Researcher: An arginine stands on a strand in this site, with glutamate-bearing helices nearby. The target is a DUF523 domain-containing protein from Bacillota: MEVLVQKGYGILQLPCPETLALGICRPPMNYDDYNTTEHRKLCERLCDIPVQMIRRHHEAGDTLVGMIGIQDSPNCAISGRRGVFMEILLEQLEKVSLPLPRIEVPVEYSEGKPEVQTAFLHELDQWIKEND

The starting binder is this nanobody: DVQLVESGGGLVQPGGSLRLSCAASGDFLDVNRMGWYRQAPGKQRELVATISDSGYIRYADSVKGRFTISRDNAKNTVYLQMNSLRPEDTAVYYCNADVALRSRRYLDYWGQGTLVTVSS

A model of the two together, with the target as the first chain:
Amino acid sequence: MEVLVQKGYGILQLPCPETLALGICRPPMNYDDYNTTEHRKLCERLCDIPVQMIRRHHEAGDTLVGMIGIQDSPNCAISGRRGVFMEILLEQLEKVSLPLPRIEVPVEYSEGKPEVQTAFLHELDQWIKEND
Amino acid sequence: DVQLVESGGGLVQPGGSLRLSCAASGDFLDVNRMGWYRQAPGKQRELVATISDSGYIRYADSVKGRFTISRDNAKNTVYLQMNSLRPEDTAVYYCNADVALRSRRYLDYWGQGTLVTVSS
Repeated sequence: MEVLVQKGYGILQLPCPETLALGICRPPMNYDDYNTTEHRKLCERLCDIPVQMIRRHHEAGDTLVGMIGIQDSPNCAISGRRGVFMEILLEQLEKVSLPLPRIEVPVEYSEGKPEVQTAFLHELDQWIKEND
Repeated sequence: DVQLVESGGGLVQPGGSLRLSCAASGDFLDVNRMGWYRQAPGKQRELVATISDSGYIRYADSVKGRFTISRDNAKNTVYLQMNSLRPEDTAVYYCNADVALRSRRYLDYWGQGTLVTVSS
């Protein structure tokens, strides 16, 4: 995110369903712990404002570059088992005809591996230019 | 260029069975998630079933126990076995695939749809 701000892009930071459901001192949890009716209802509520903001930007003629997911996240993964929040958000965007391209942060990025971080930031820059 | 081609739709009596298939072809690196959605006249498109390239499956509650999704990763093909069909299953069924054109970059593709009619 810091790289995008330095280049002058607008960033919509989405609410964290894990913090809102479980608080900051939450136990470690996996996909099955989040794949519940209650958590899915929370995710639906959390998507209302972001979807409206994306719609307003689209209606204003703004360029929507895409969305960033996080590999292996129980809520935000795009690949593998899609995160619960990501799944619901993409379904709601499809309902309003605003599907967005997506890029996924590799799990090794969060582990602090410099070669992965450098490669991903280059890939992100290319992806933004392709969709801008 | 990516194409999704559905087949297997048709007219069937209540209680009958159909098997849908959808093959992805074109210039792409990989196919991540594939699935089936349906849209009845005057209604919004709804999820039926999805399957990841790793085999993780999700079904809509209305079809659990009656429909089975599967895929052949070597052929980039997804299947939907529909058993015990009911009139409310009547809809246009759309294939969906989440496709990676380049590493870590994904975009949705949709088929043109195949009609399933459940009527006596």

Modeller: Every structure and outcome here is computed, not measured. Numbering is sequential along each chain and follows no antibody scheme. Your arginine is target Arg102, distinct from the binder's own Arg102.

Researcher: Suppose the first step changes binder Arg105 to Lys, in CDR3. What happens to binding?

Modeller: It is predicted to weaken. Lysine still rests against target Ile103 and Trp127, but loses arginine's salt bridges to Glu123 and Glu130 and its hydrogen bonds to Gln126 and the Glu123 backbone. Keeping the charge does not preserve that network, though these losses need not be the cause.

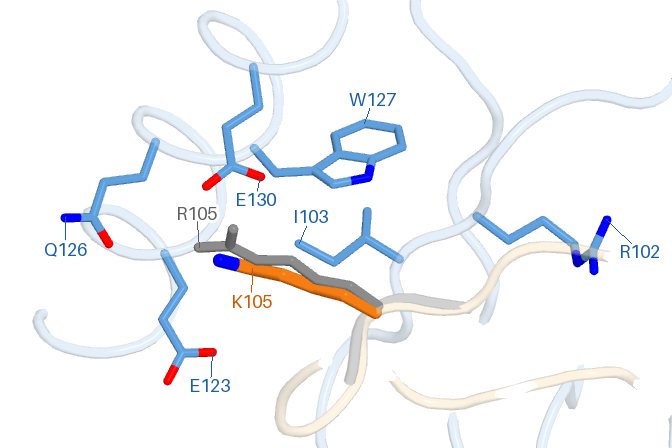
Arg105 to Lys, old side chain gray and new orange, with target Ile103, Glu123, Trp127 and Glu130 in blue. Here and below, any dashes link polar atoms that lie close in one sampled model; the text goes by what most predictions agree on, which may be fewer bonds.

Researcher: How does Asp108 to Trp, also in CDR3, compare with the start?

Modeller: Modelled binding is far weaker. Aspartate forms a salt bridge with target Arg102, while the variant cannot be placed reliably. Lost charge and added bulk are both plausible causes.

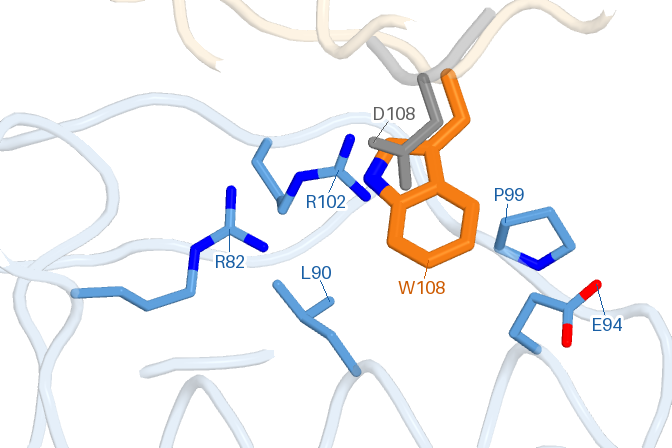
Asp108 to Trp, with target Arg82, Glu94 and Arg102.

Researcher: How does Asn32 to Tyr, in CDR1, affect recognition?

Modeller: Predicted recognition suffers. Asparagine hydrogen-bonds to the backbone of target Ile78 and lies against Ser79. Tyrosine's position is uncertain, but its ring may be too large for that close approach.

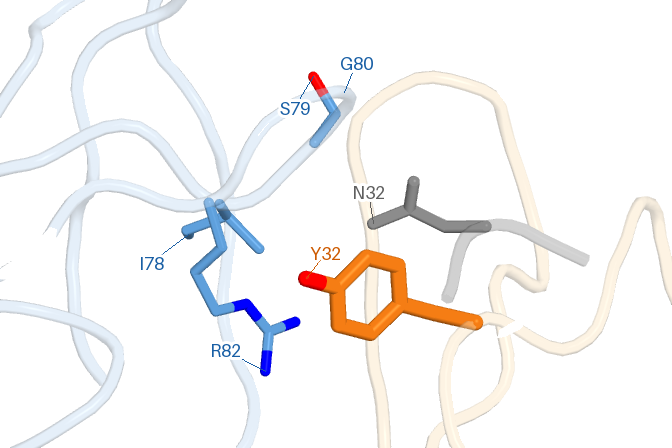
Asn32 to Tyr, with target Ile78 and Ser79.

Researcher: Do Arg105 to Asn and Leu107 to Gln, together in CDR3, hold the target more firmly?

Modeller: No, about as firmly in the prediction, so the start remains the current lead. Asparagine keeps only the contact with target Trp127, and glutamine grazes Pro101 and Arg102 where leucine sat against Pro101. Binder Arg102 gains a salt bridge to target Glu123, which may compensate. The polar network of binder Arg105 therefore seems dispensable in this setting.

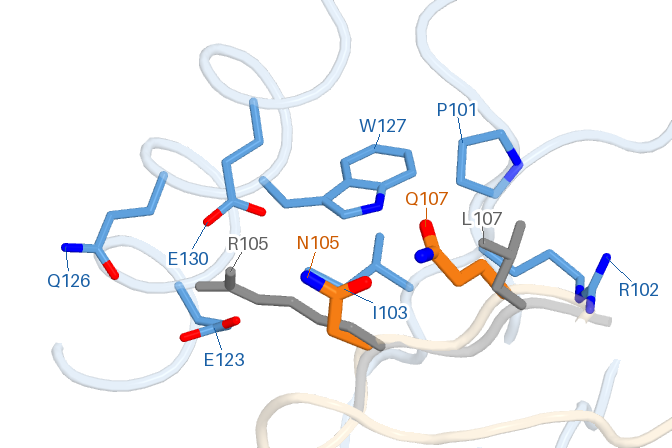
Arg105 to Asn and Leu107 to Gln, with target Pro101, Glu123 and Trp127.

Researcher: Does pairing Arg33 to Glu in CDR1 with Tyr56 to Thr in CDR2 leave binding unchanged?

Modeller: No, computed binding goes down. Glutamate turns a like-charge encounter with target Arg82 into a salt bridge, but gives up the bridge to Glu87. Threonine only brushes target Arg81, which tyrosine leaned on. Either mutation could be responsible.

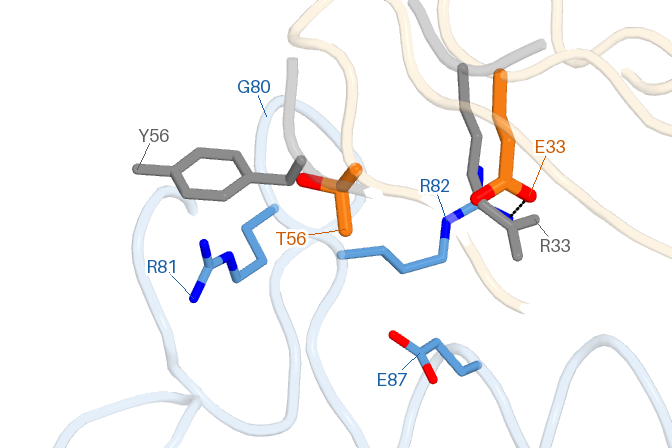
Arg33 to Glu and Tyr56 to Thr, with target Arg81, Arg82 and Glu87.

Researcher: What if a step combines Arg104 to Ala and Tyr106 to Trp in CDR3?

Modeller: Binding is expected to weaken greatly. The original residues pair backbone to backbone with target strand residues Glu104 and Arg102. Their other contacts are target Pro106 and Glu123 for the arginine, and Ile78 for the tyrosine. The variant has no trustworthy placement, and the mutations' effects cannot be separated here.

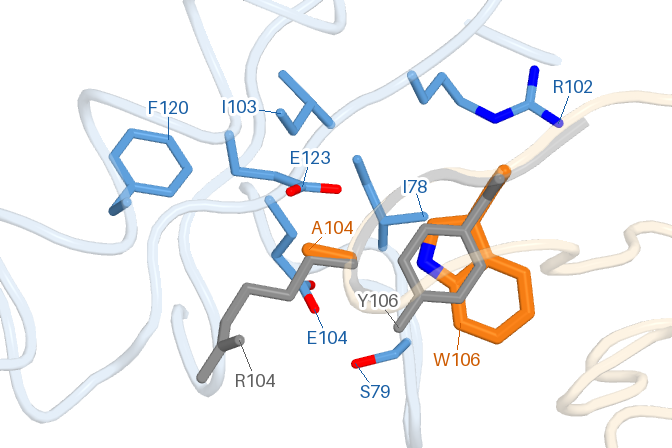
Arg104 to Ala and Tyr106 to Trp, with target Ile78, Arg102, Glu104 and Glu123.

Researcher: How does Arg104 to Asn alone compare with the current lead?

Modeller: It is predicted to bind about as well, and is not kept. Contacts with target Pro106 and Glu123 go, but the backbone bond to Glu104 survives. The backbone may be what matters here, which casts suspicion on the previous step's tryptophan, although alanine is untested alone.

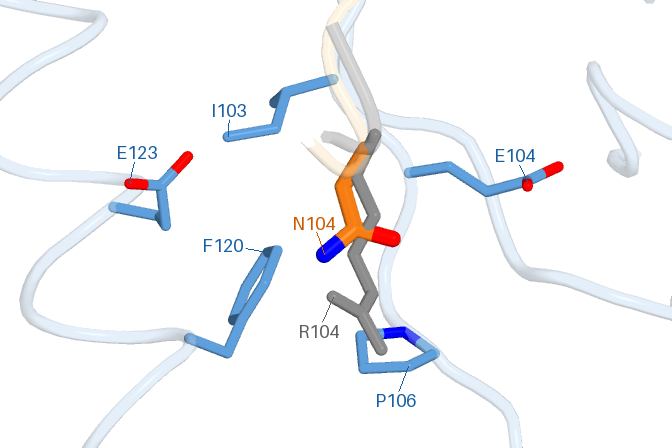
Arg104 to Asn, with target Glu104, Pro106 and Glu123.

Researcher: What does Asp98 to Tyr, in CDR3, do to recognition?

Modeller: Modelled recognition suffers badly. Aspartate bridges target Arg82 and Arg102. No dependable arrangement emerges with tyrosine, but a bulky neutral ring presumably cannot replace an acid between arginines.

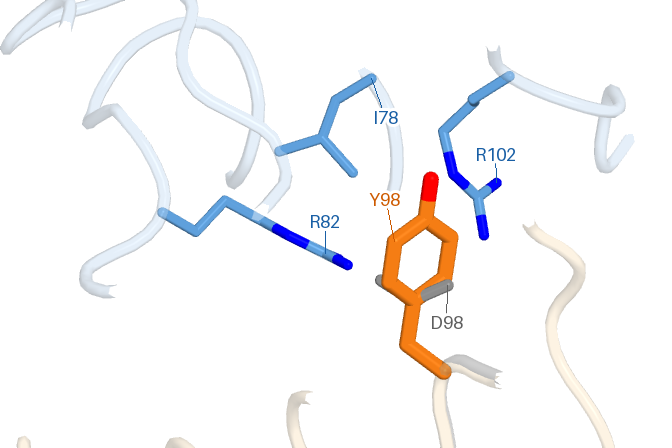
Asp98 to Tyr, overlaid on the earlier design's pose, with target Ile78, Arg82 and Arg102.

Researcher: Is the target held more firmly with Leu107 to Trp?

Modeller: Yes, more firmly by prediction, and this becomes the current lead. Leucine meets only target Pro101, whereas tryptophan spreads across Pro99, Leu100 and Pro101. Its broad ring probably covers this nonpolar loop better. Binder Arg58 also gains contact with target Arg40, and binder Trp110 a hydrogen bond to target Glu94.

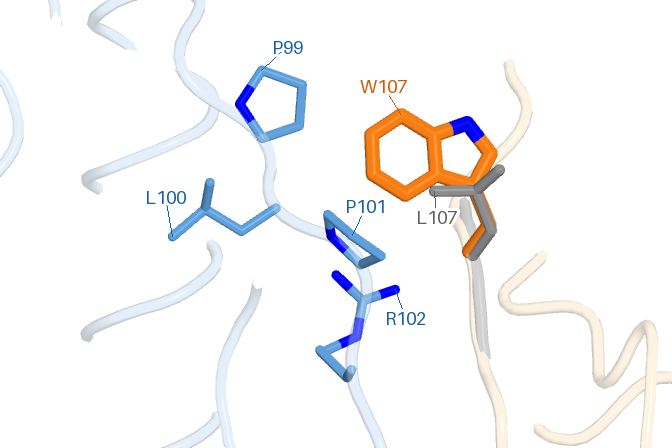
Leu107 to Trp, with target Pro99, Leu100 and Pro101.

Researcher: Is binding unchanged by Asp30 to Asn in CDR1 plus Ser103 to Pro in CDR3?

Modeller: No, predicted binding goes up, and both carry forward. Position 30 has no lasting contact either way, and proline loses serine's faint touch on target Glu123. Binder Arg104 picks up a bridge to Glu123, as in the start, while the new Arg58 and Trp110 contacts disappear, along with binder Arg105's bond to the Glu123 backbone. These shifts do not explain the gain. Proline might stiffen the loop, but neither mutation is isolated.

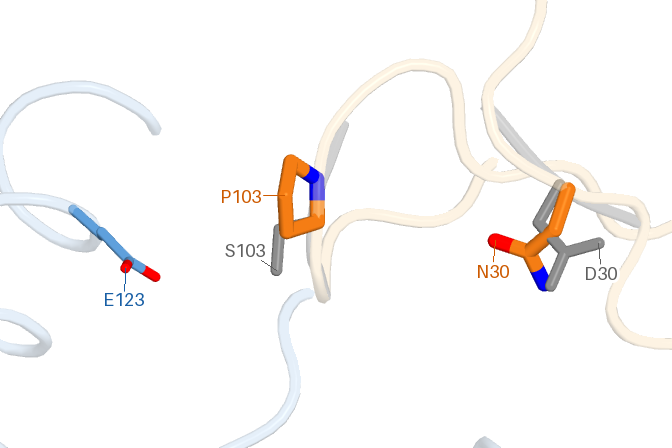
Asp30 to Asn and Ser103 to Pro, with target Glu123.

Researcher: Suppose Asp98 to Glu is introduced. What happens?

Modeller: Binding is expected to improve, and the mutation joins the current lead. Both acids bridge target Arg82 and Arg102, so the partners alone give no explanation. Glutamate's extra length may allow better geometry.

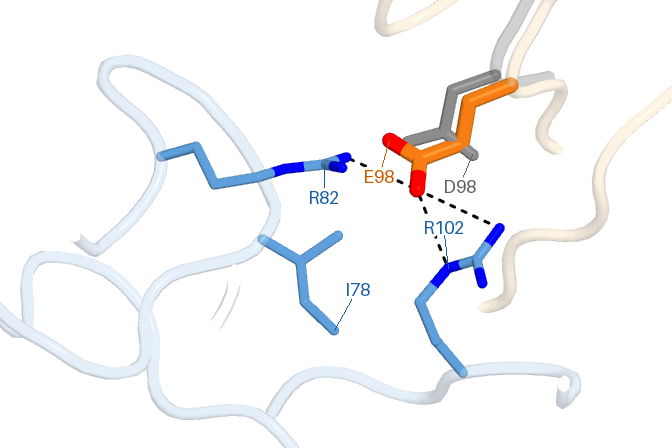
Asp98 to Glu, with target Ile78, Arg82 and Arg102.

Researcher: Describe how Ser54 to Glu, in CDR2, compares with that design.

Modeller: Computed binding is about the same, so serine stays. Serine has no stable partner and glutamate merely skims target Gly80, suggesting a peripheral position.

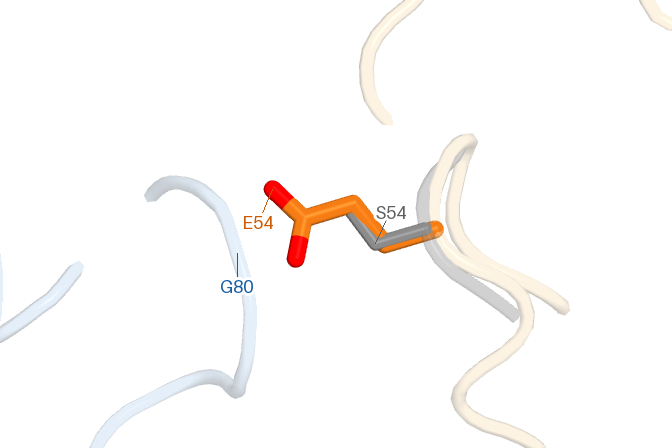
Ser54 to Glu, with target Gly80.

Researcher: What is the effect of Asp108 to Glu on recognition?

Modeller: It suffers in the prediction. The bridge to target Arg102 persists, but the longer acid comes near target Glu94, and binder Trp107 loses contact with Pro99 and Leu100. Repulsion and disturbed packing may explain why the swap that helps at 98 hurts here.

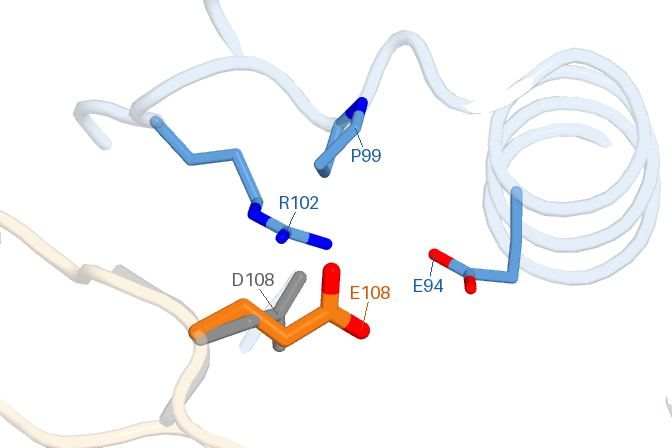
Asp108 to Glu, with target Glu94, Pro99 and Arg102.

Researcher: Does Tyr106 to Met give a firmer hold?

Modeller: No, the modelled hold is less firm. Methionine retains the contact with target Ile78 and the backbone bond to target Arg102, but binder Asn32 loses its hydrogen bond to Ile78. The tyrosine ring may help keep these neighbours aligned.

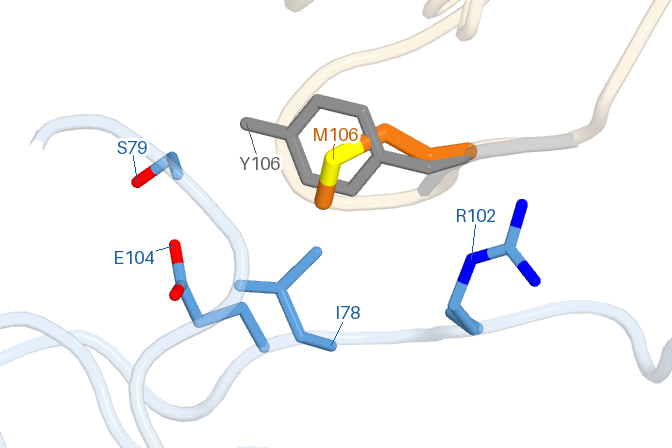
Tyr106 to Met, with target Ile78, Ser79 and Arg102.

Researcher: Does Tyr106 to Arg leave binding unchanged?

Modeller: No, predicted binding falls sharply. The backbone bond remains, but packing against target Ile78 is gone, probably because a charged side chain suits that nonpolar residue poorly. Added contacts from binder Arg104 to target Phe120 and Glu123, and from binder Arg105 to Glu123, do not make up for it.

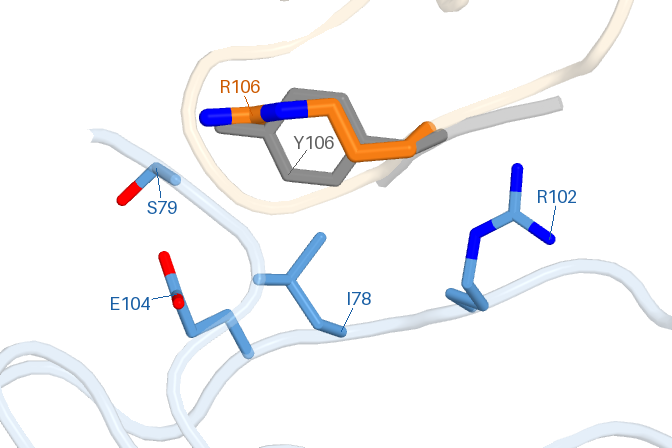
Tyr106 to Arg, with target Ile78, Ser79 and Arg102.

Researcher: Which design is best overall?

Modeller: The one carrying Asp30 to Asn, Asp98 to Glu, Ser103 to Pro and Leu107 to Trp. It is predicted to bind far better than the start, with moderate confidence in its interface. Its sequence is: DVQLVESGGGLVQPGGSLRLSCAASGDFLNVNRMGWYRQAPGKQRELVATISDSGYIRYADSVKGRFTISRDNAKNTVYLQMNSLRPEDTAVYYCNAEVALRPRRYWDYWGQGTLVTVSS

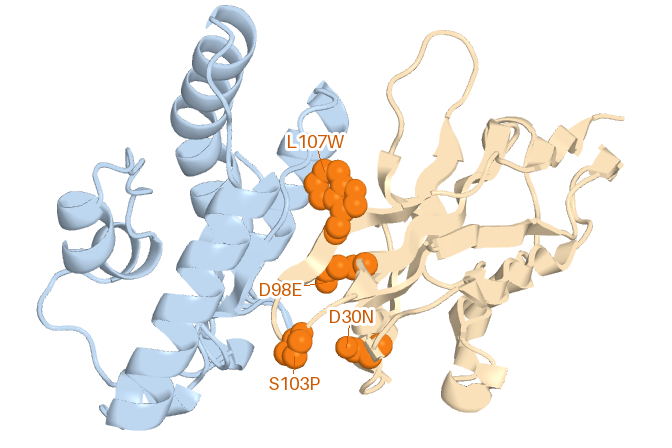
The final complex, target pale blue and binder pale orange, with side chains that differ from the start as orange spheres.

Researcher: What does this target want from a binder?

Modeller: The predictions favor a CDR3 that pairs its backbone with the target strand and offers acids to the arginines: glutamate at 98 for target Arg82 and Arg102, and the shorter aspartate at 108 for target Arg102. They favor tryptophan at 107 over the target's Pro99 to Pro101 loop, with tyrosine at 106 and asparagine at 32 beside target Ile78.

Around that core, binder Arg33, Arg45 and Arg58 meet helical glutamates and binder Tyr56 lies against target Arg81, though none is tested alone. Arginine is preferred to lysine at 105, while 104 tolerates asparagine and 54 glutamate. The predictions disfavor large aromatics at 32, 98 or 108, an acid reaching toward target Glu94, and giving up the tyrosine at 106, especially for arginine.